# Reading a Nanobody Interface on an EthD Family Reductase, One Mutation at a Time

The target is an EthD family reductase from the Terrabacteria group, and the chain shown may be only one domain of it. The binder is a nanobody, a single antibody domain that usually grips its target through three loops, CDR1, CDR2 and CDR3.

Target sequence: MVKIVAFVRKKDDLTQDAFRAYWQDHHANVVAALPGLRKYVQNPALDMGGRREWPYDGVAELWFDDVDAVRVAFDSEEAARVREDEPNFTKAIDWLLATEFPVMG

Starting nanobody: QVQLVESGGGLVQAGDSLRLSCAASGRTDSILEMGWFRQAPGKERERVASIELLFGSIDYADSVKGRFTISRDNAKRTLYLQMNTLKPEDTAVYYCAARDWGGREYWGQGTQVTVSS

Backbone model:
Amino acid sequence: MVKIVAFVRKKDDLTQDAFRAYWQDHHANVVAALPGLRKYVQNPALDMGGRREWPYDGVAELWFDDVDAVRVAFDSEEAARVREDEPNFTKAIDWLLATEFPVMG
Amino acid sequence: QVQLVESGGGLVQAGDSLRLSCAASGRTDSILEMGWFRQAPGKERERVASIELLFGSIDYADSVKGRFTISRDNAKRTLYLQMNTLKPEDTAVYYCAARDWGGREYWGQGTQVTVSS
Repeated sequence: MVKIVAFVRKKDDLTQDAFRAYWQDHHANVVAALPGLRKYVQNPALDMGGRREWPYDGVAELWFDDVDAVRVAFDSEEAARVREDEPNFTKAIDWLLATEFPVMG
Repeated sequence: QVQLVESGGGLVQAGDSLRLSCAASGRTDSILEMGWFRQAPGKERERVASIELLFGSIDYADSVKGRFTISRDNAKRTLYLQMNTLKPEDTAVYYCAARDWGGREYWGQGTQVTVSS
């Protein structure tokens, strides 16, 4: 099992609420259509009332069986729709491909 | 494996535009990143523009930002470089390059772009 961890920064002209709503209500459905996607979790940055500025506005986690499954998924027409939708609410995405080593739980 | 074939180079005047194409064939589903590089006579090869294929993020060298546009046609597996407002300094052999998930690099044979004053 492999995971994409994607670090998302919102467009400058969006509020946090608008970014979160678009991500959860629209973009989530676009990503959920990816072939071979086993699990998908959106982690919006916690709103600290302005007491803390986070380096990212959210983190997306996408699980696949292996690297080949990621390759197939991101060569798909569904992935093209993901890429087309990202500029509607994001200005930047950083990512890494990871495995998990459970330490506790 | 992956084969890359460039086209669209030529001789133009300063201020003109050119569009380069790179046709990719073979195991193109293994490609994670594509880009354009250039090498002028007596200089080292330098990155011009690149696009990563997971999320579509694009990066440009400062010297071409605002003048060049990289794009990709997913259906045809073709990478483009639109070069506007060309300068004599843009004269070089332009290479299409790709990197796969395993980190292996693939290069085209290059296409000459010559910009006269």

Residues are numbered sequentially along each chain shown, so the nanobody numbers don't follow an antibody numbering scheme.

The site on the target combines helix and strand. The helices supply Val67, Val70, Arg71, Phe74, Asp75, Arg83 and Glu86, and the strands supply Ile4, Ala6, Ile93, Trp95 and Leu97. Much of this surface is greasy, with charged residues among the nonpolar ones.

In the starting model, CDR2 of the nanobody does much of the work. Its Phe55 rests on Ile4, Ala6, Glu86, Ile93 and Trp95, while its Leu54 covers Ile4, Phe74 and Trp95. The backbones of Leu53 and Leu54 both hydrogen-bond to Arg83. From CDR3, Trp101 sits against Val67, Val70, Arg71 and Leu97, and from CDR1, Leu32 meets Trp95. One awkward spot is the nanobody's framework Arg72, which lies near the target's Arg83, with like charges close together.

The structures are computed models, and every verdict on binding is a prediction drawn from the modelled interface, not a laboratory measurement.

## Asp29 to Glu

The first mutation was in CDR1, Asp29 to Glu. The change seems to do nothing for predicted binding, and the starting design stayed the best so far. Asp29 had only a marginal contact with the target's Arg71 and Asp75, and Glu29 kept just a light touch on Arg71. Both side chains are negatively charged and differ by little more than length, which probably explains why so little changed.

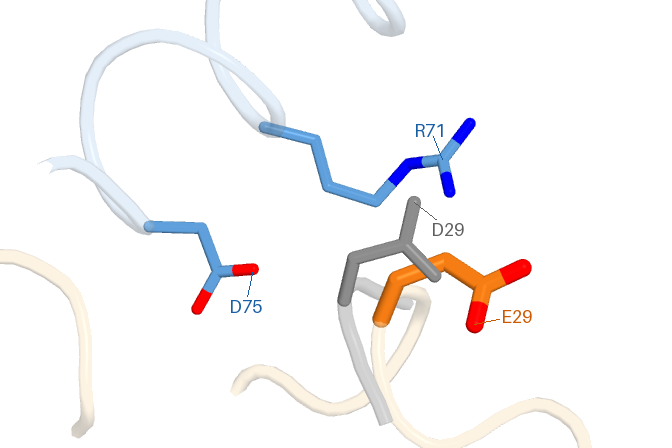
Close-up of Asp29 to Glu near the target's Arg71 and Asp75, with the old side chain in gray, the new one in orange and the target's residues in blue. Only one of the repeated predictions is pictured each time, with dashes for its possible hydrogen bonds; only those that persist from model to model count as bonds in the text.

## Phe55 to Pro

Next, Phe55 in the middle of CDR2 became Pro. Carrying this mutation, the binder is predicted to be impaired in binding relative to the best design so far, so it was not kept. Phe55 had the broadest set of contacts in the interface, touching Ile4, Ala6, Glu86, Ile93 and Trp95 of the target. With Pro55, the model could not place the binder with confidence. The likely reason is the loss of a large aromatic side chain from a mostly greasy patch.

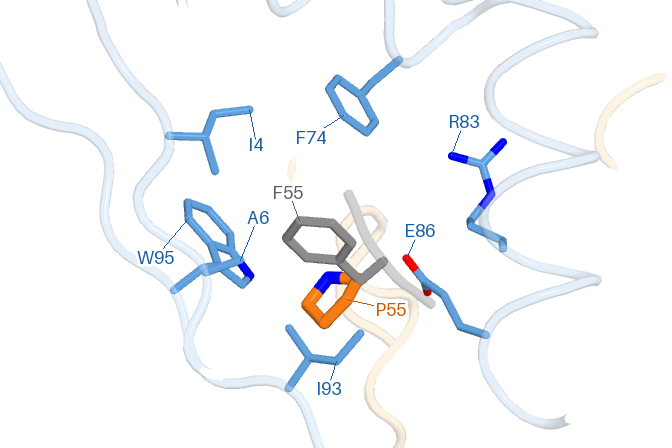
Close-up of Phe55 to Pro, with the variant laid onto the earlier design's pose, showing the target's Ile4, Ala6, Phe74, Arg83, Glu86, Ile93 and Trp95.

## Trp101 to Met

The third variant changed CDR3, replacing Trp101 with Met. Incorporating Met here is predicted to reduce affinity, and the starting design remained the one to build on. Trp101 had lain against Val67, Val70, Arg71 and Leu97 of the target, and the variant gave no dependable binding pose. Met is also nonpolar, so greasiness alone does not appear to be enough; the missing bulk and aromatic ring may be what mattered.

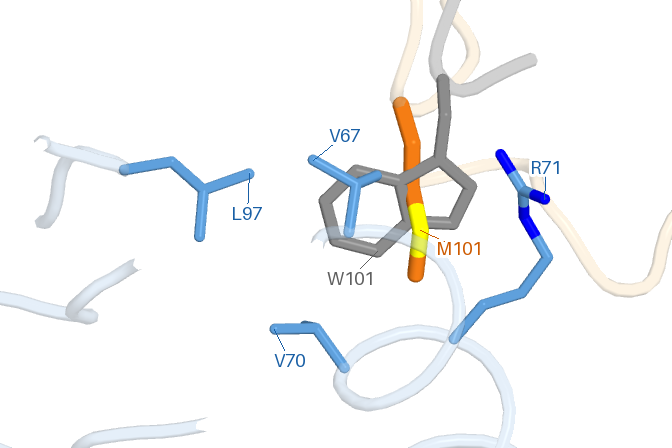
Close-up of Trp101 to Met beside the target's Val67, Val70, Arg71 and Leu97.

## Trp101 to Asp

The same position was then changed from Trp101 to Asp. The change seems to hurt predicted binding, and it was dropped. Asp is small and negatively charged. It could in principle attract the target's Arg71, but the other residues Trp101 had covered, Val67, Val70 and Leu97, are all nonpolar. No trustworthy placement came out of the model, perhaps because a charge is a poor replacement for a broad aromatic surface there.

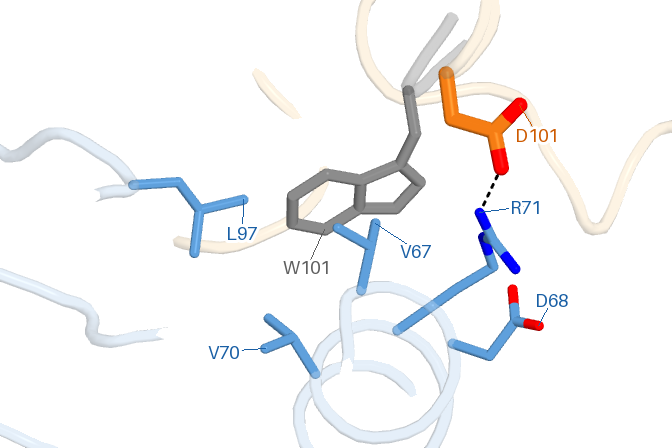
Close-up of Trp101 to Asp, showing the target's Val67, Asp68, Val70, Arg71 and Leu97.

## Gly56 to Pro

Back in CDR2, Gly56 was replaced by Pro. Carrying it, the binder is expected to be impaired in binding compared with the best design so far, which stayed unchanged. Gly56 had only grazed the target's Arg83, so there was little direct contact to lose. Even so, the variant's pose could not be trusted. The contacts alone don't explain this result.

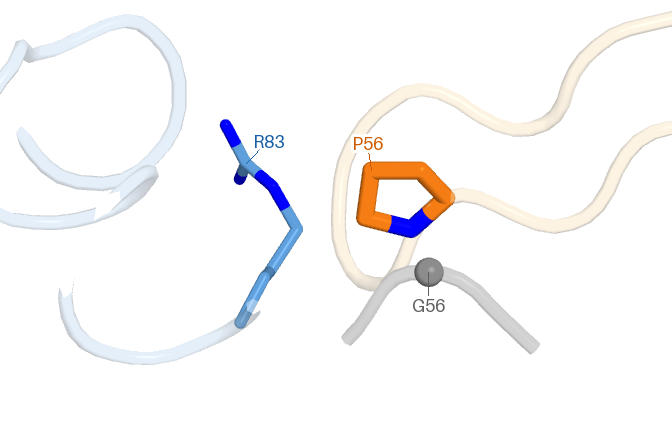
Close-up of Gly56 to Pro near the target's Arg83.

## Leu54 to Gln

Leu54, also in CDR2, was changed to Gln. Incorporating Gln is predicted to reduce affinity, so this variant went no further. The Leu54 side chain had rested on Ile4, Phe74 and Trp95 of the target, while its backbone hydrogen-bonded to Arg83. Gln is similar in size but polar, and the model lost its confident view of the interface. A polar side chain facing three nonpolar neighbors is the probable problem.

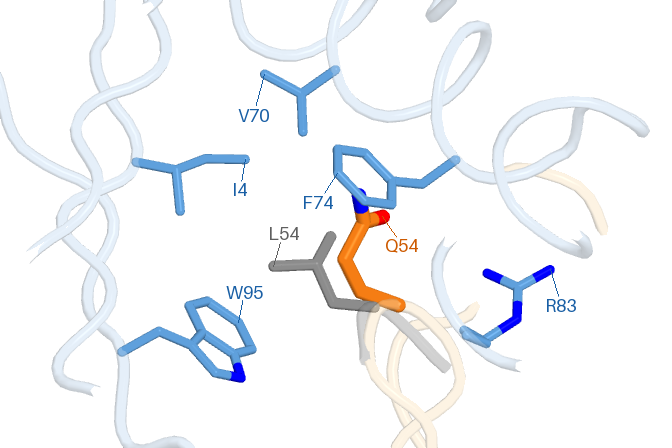
Close-up of Leu54 to Gln, with the variant laid onto the earlier design's pose, showing the target's Ile4, Val70, Phe74, Arg83 and Trp95.

## Phe55 to Tyr

Phe55 came up again, this time changed to Tyr. The mutation seems to do nothing to predicted binding, and the best design so far was left as it was. Tyr55 kept the contacts with Ala6, Glu86, Ile93 and Trp95 of the target and lost only the one with Ile4. Tyr is essentially Phe with an added hydroxyl group, so the preserved aromatic ring plausibly accounts for the similar result.

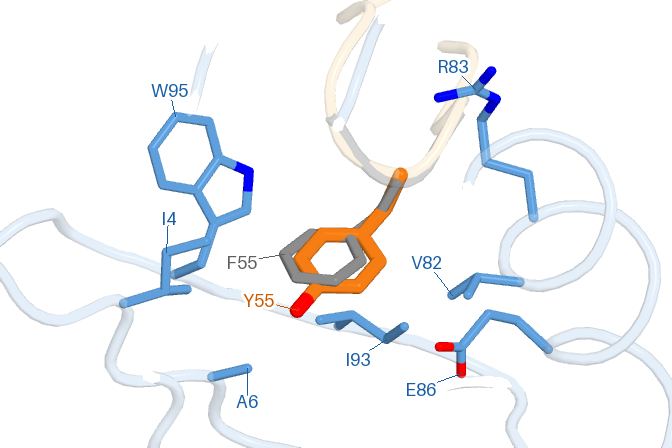
Close-up of Phe55 to Tyr among the target's Ile4, Ala6, Val82, Arg83, Glu86, Ile93 and Trp95.

## Leu54 to Val

The next variant trimmed Leu54 to Val. Carrying Val54, the binder is predicted to be greatly improved in binding over the best design so far, and it became the new best. Val54 gave up the contact with Ile4 but still covered the target's Phe74 and Trp95, and its backbone kept the hydrogen bond to Arg83. Elsewhere, the side chain of the nanobody's Ser57 gained a hydrogen bond to the backbone of Ile93, while Trp101 lost its contact with Leu97. The smaller nonpolar side chain may simply suit this spot better, though the contacts alone don't account for so large a gain.

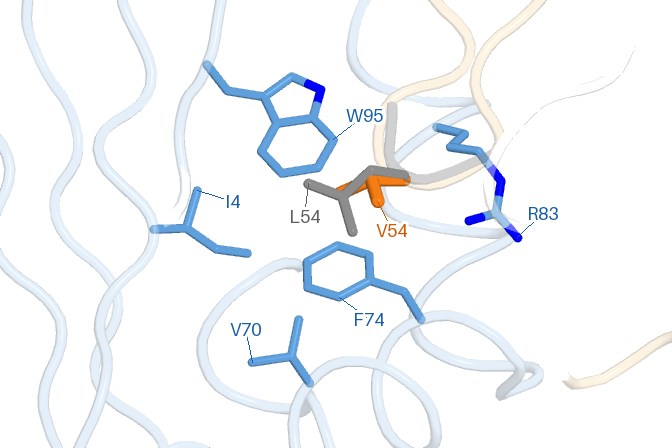
Close-up of Leu54 to Val, showing the target's Ile4, Val70, Phe74, Arg83 and Trp95.

## Gly56 to Asp

With Val54 in place, Gly56 was changed to Asp. Incorporating Asp is predicted to boost affinity, and this variant was carried forward as the best design so far. Where Gly56 had only skimmed the target's Arg83, Asp56 made a fuller contact with it. Opposite charges attract, which is the likely benefit, especially as the nanobody's own Arg72 places a positive charge near the same target residue.

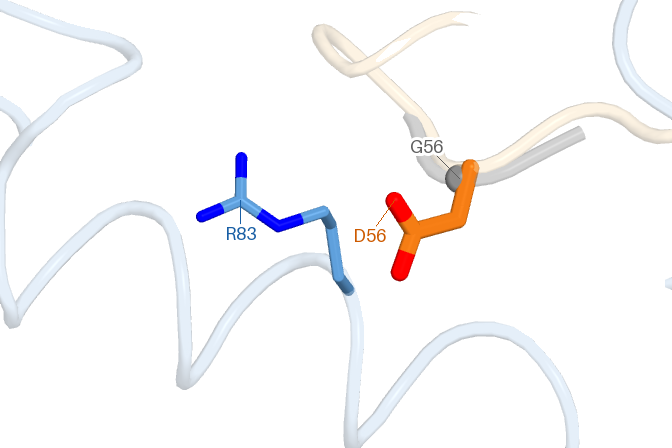
Close-up of Gly56 to Asp beside the target's Arg83.

## Trp101 to Ile

On this updated background, Trp101 was replaced by Ile. The change seems to hurt predicted binding badly, and it was rejected. Trp101 was now touching Val67, Val70 and Arg71 of the target, and with Ile101 the binder had no reliable pose. Ile is nonpolar but much smaller than Trp and has no aromatic ring, so it probably covers too little of this surface.

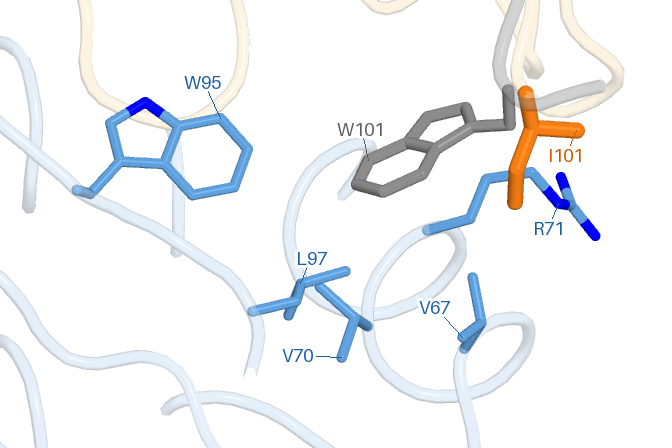
Close-up of Trp101 to Ile, with the variant laid onto the earlier design's pose, showing the target's Val67, Val70, Arg71, Trp95 and Leu97.

## Ser57 to Trp

At the next CDR2 position, Ser57 became Trp. Carrying it, the binder is predicted to be severely impaired in binding relative to the best design so far, which was retained. The Ser57 side chain had been hydrogen-bonding to the backbone of the target's Ile93. The model could not settle on a credible arrangement with Trp57. A side chain this much larger may not fit where a small polar one had sat.

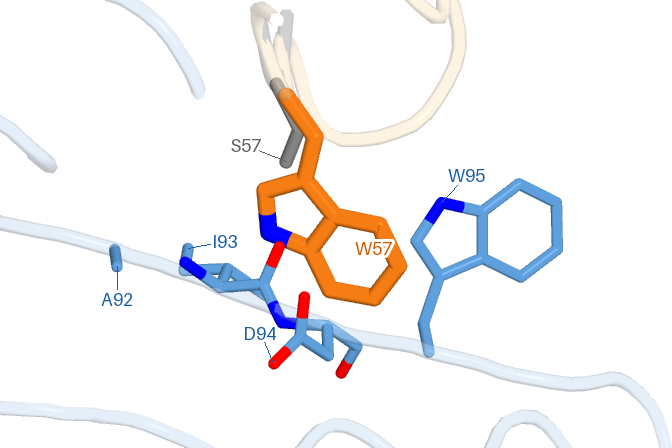
Close-up of Ser57 to Trp, with the variant laid onto the earlier design's pose, showing the target's Ala92, Ile93, Asp94 and Trp95.

## Trp101 to Leu

Trp101 was tested once more, now as Leu. Incorporating Leu is predicted to reduce affinity sharply, and the variant was set aside. The contacts at stake were again those with Val67, Val70 and Arg71 of the target, and confidence in the binding pose disappeared. Like Met and Ile, Leu is nonpolar but lacks the size and aromatic character of Trp, which fits the idea that both count here.

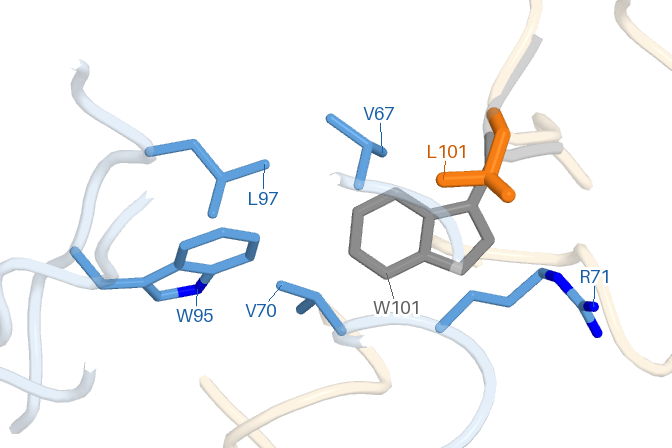
Close-up of Trp101 to Leu, with the variant laid onto the earlier design's pose, showing the target's Val67, Val70, Arg71, Trp95 and Leu97.

## Val54 to Ser

Val54, introduced earlier, was changed to Ser. The mutation seems to hurt predicted binding by a wide margin, so Val54 stayed. Its side chain had covered Phe74 and Trp95 of the target, with its backbone hydrogen-bonded to Arg83. Ser is a little smaller and, more importantly, polar. Its hydroxyl group is probably a poor match for two aromatic neighbors, and no firm pose emerged.

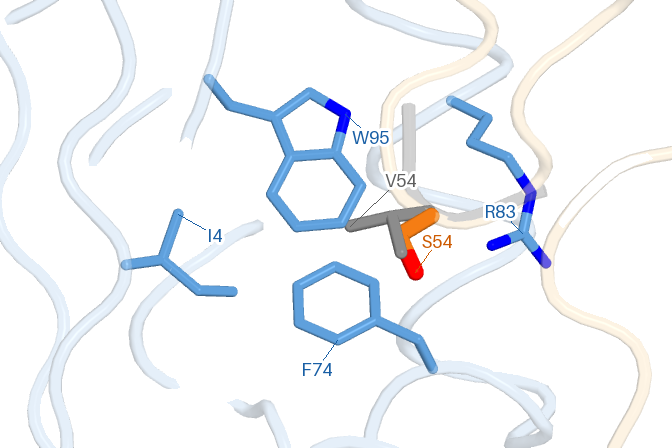
Close-up of Val54 to Ser, with the variant laid onto the earlier design's pose, showing the target's Ile4, Phe74, Arg83 and Trp95.

## Phe55 to Ile

Phe55 was next replaced by Ile. Carrying Ile55, the binder is predicted to be far worse in binding than the best design so far, and the mutation was discarded. In the updated design, Phe55 touched Phe74 as well as Ile4, Ala6, Glu86, Ile93 and Trp95 of the target. The variant yielded no pose worth relying on. Ile keeps the nonpolar character but not the flat aromatic ring, which may be the feature that matters.

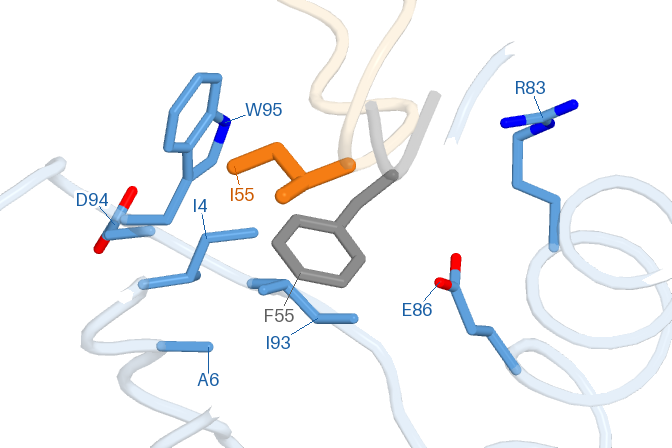
Close-up of Phe55 to Ile, with the variant laid onto the earlier design's pose, showing the target's Ile4, Ala6, Arg83, Glu86, Ile93, Asp94 and Trp95.

## Phe55 to Ala

A more drastic cut followed at the same place, Phe55 to Ala. Incorporating Ala is predicted to reduce affinity heavily, and the best design so far stood. Ala retains only a single methyl group, too little to span the six target residues that Phe55 had reached. The modelled binding mode was no longer dependable, most likely because so much nonpolar contact surface had gone.

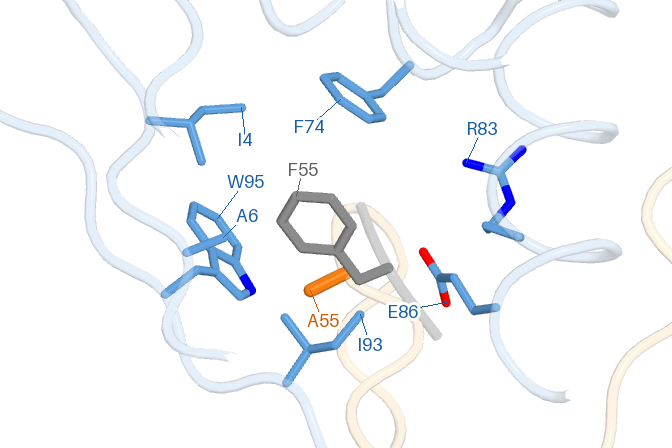
Close-up of Phe55 to Ala, with the variant laid onto the earlier design's pose, showing the target's Ile4, Ala6, Phe74, Arg83, Glu86, Ile93 and Trp95.

## Phe55 to Leu

Leu was then tried in place of Phe55. The change seems to hurt predicted binding strongly, and Phe55 was kept. Leu is a fairly large nonpolar residue, yet the model again failed to give a confident pose over the target's Ile4, Ala6, Phe74, Glu86, Ile93 and Trp95. Since Tyr had been tolerated here, an aromatic ring looks more important than greasiness alone.

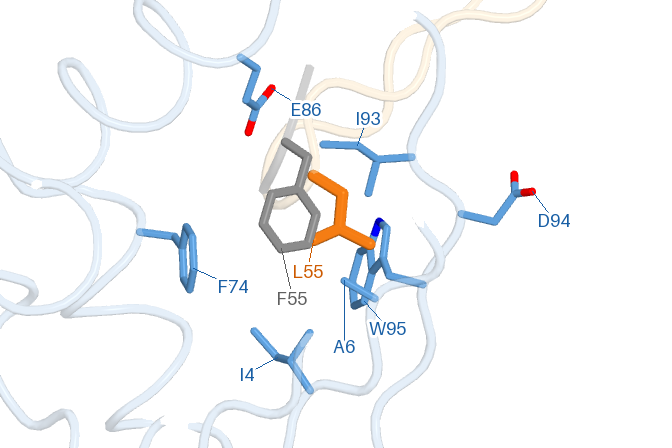
Close-up of Phe55 to Leu, with the variant laid onto the earlier design's pose, showing the target's Ile4, Ala6, Phe74, Glu86, Ile93, Asp94 and Trp95.

## Leu32 to Val

The last variant returned to CDR1, changing Leu32 to Val. Carrying it, the binder is predicted to be impaired in binding relative to the best design so far, so Leu32 remained. Val32 still touched the target's Trp95. The model even showed Asp56 forming a salt bridge with Arg83, and Trp101 reaching Trp95. The listed contacts therefore don't explain the decline; slightly poorer coverage by the smaller side chain is only a possibility.

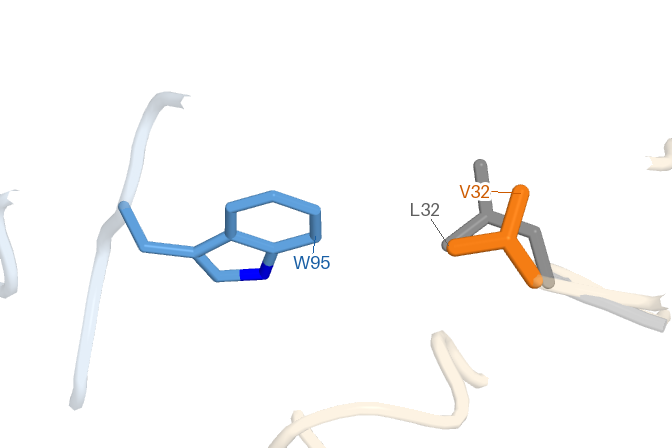
Close-up of Leu32 to Val against the target's Trp95.

## The final design

The overall best is the starting nanobody with two mutations, Leu54 to Val and Gly56 to Asp. It is predicted to bind far better than the start, although confidence in its modelled interface is only moderate.

Final nanobody: QVQLVESGGGLVQAGDSLRLSCAASGRTDSILEMGWFRQAPGKERERVASIELVFDSIDYADSVKGRFTISRDNAKRTLYLQMNTLKPEDTAVYYCAARDWGGREYWGQGTQVTVSS

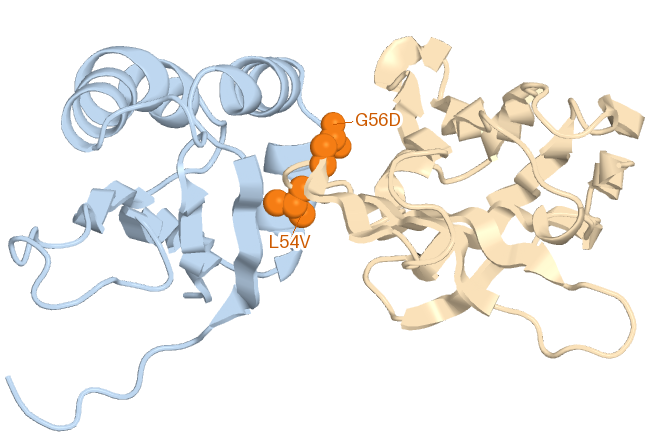
The whole final complex, with the target in pale blue, the binder in pale orange and the side chains that differ from the start as orange spheres.

## What this target wants from a binder

The predictions favor a CDR2 loop that sets an aromatic side chain at position 55 over the target's Ile4, Ala6, Phe74, Glu86, Ile93 and Trp95. Phe and Tyr came out about equal, though Tyr was tried only in the starting background; Pro, Ile, Ala and Leu all fared worse. Position 101 in CDR3 favors Trp against Val67, Val70 and Arg71, since Met, Asp, Ile and Leu were each predicted to be weaker.

Position 54 calls for a compact nonpolar side chain facing Phe74 and Trp95. Val was favored over Leu, and the polar residues Gln and Ser are best avoided. Position 56 benefits from a negative charge near the target's Arg83, while Pro there was unfavorable. At position 57, the small polar Ser is the safer choice over bulky Trp, the only alternative tried. At position 32, Leu was preferred to Val for reasons the contacts leave open, and at position 29, Asp and Glu looked interchangeable in the starting design.

Taken together, the predictions favor broad aromatic contact at two points, a modest nonpolar residue between polar backbone contacts, and negative charge placed where the target is positive.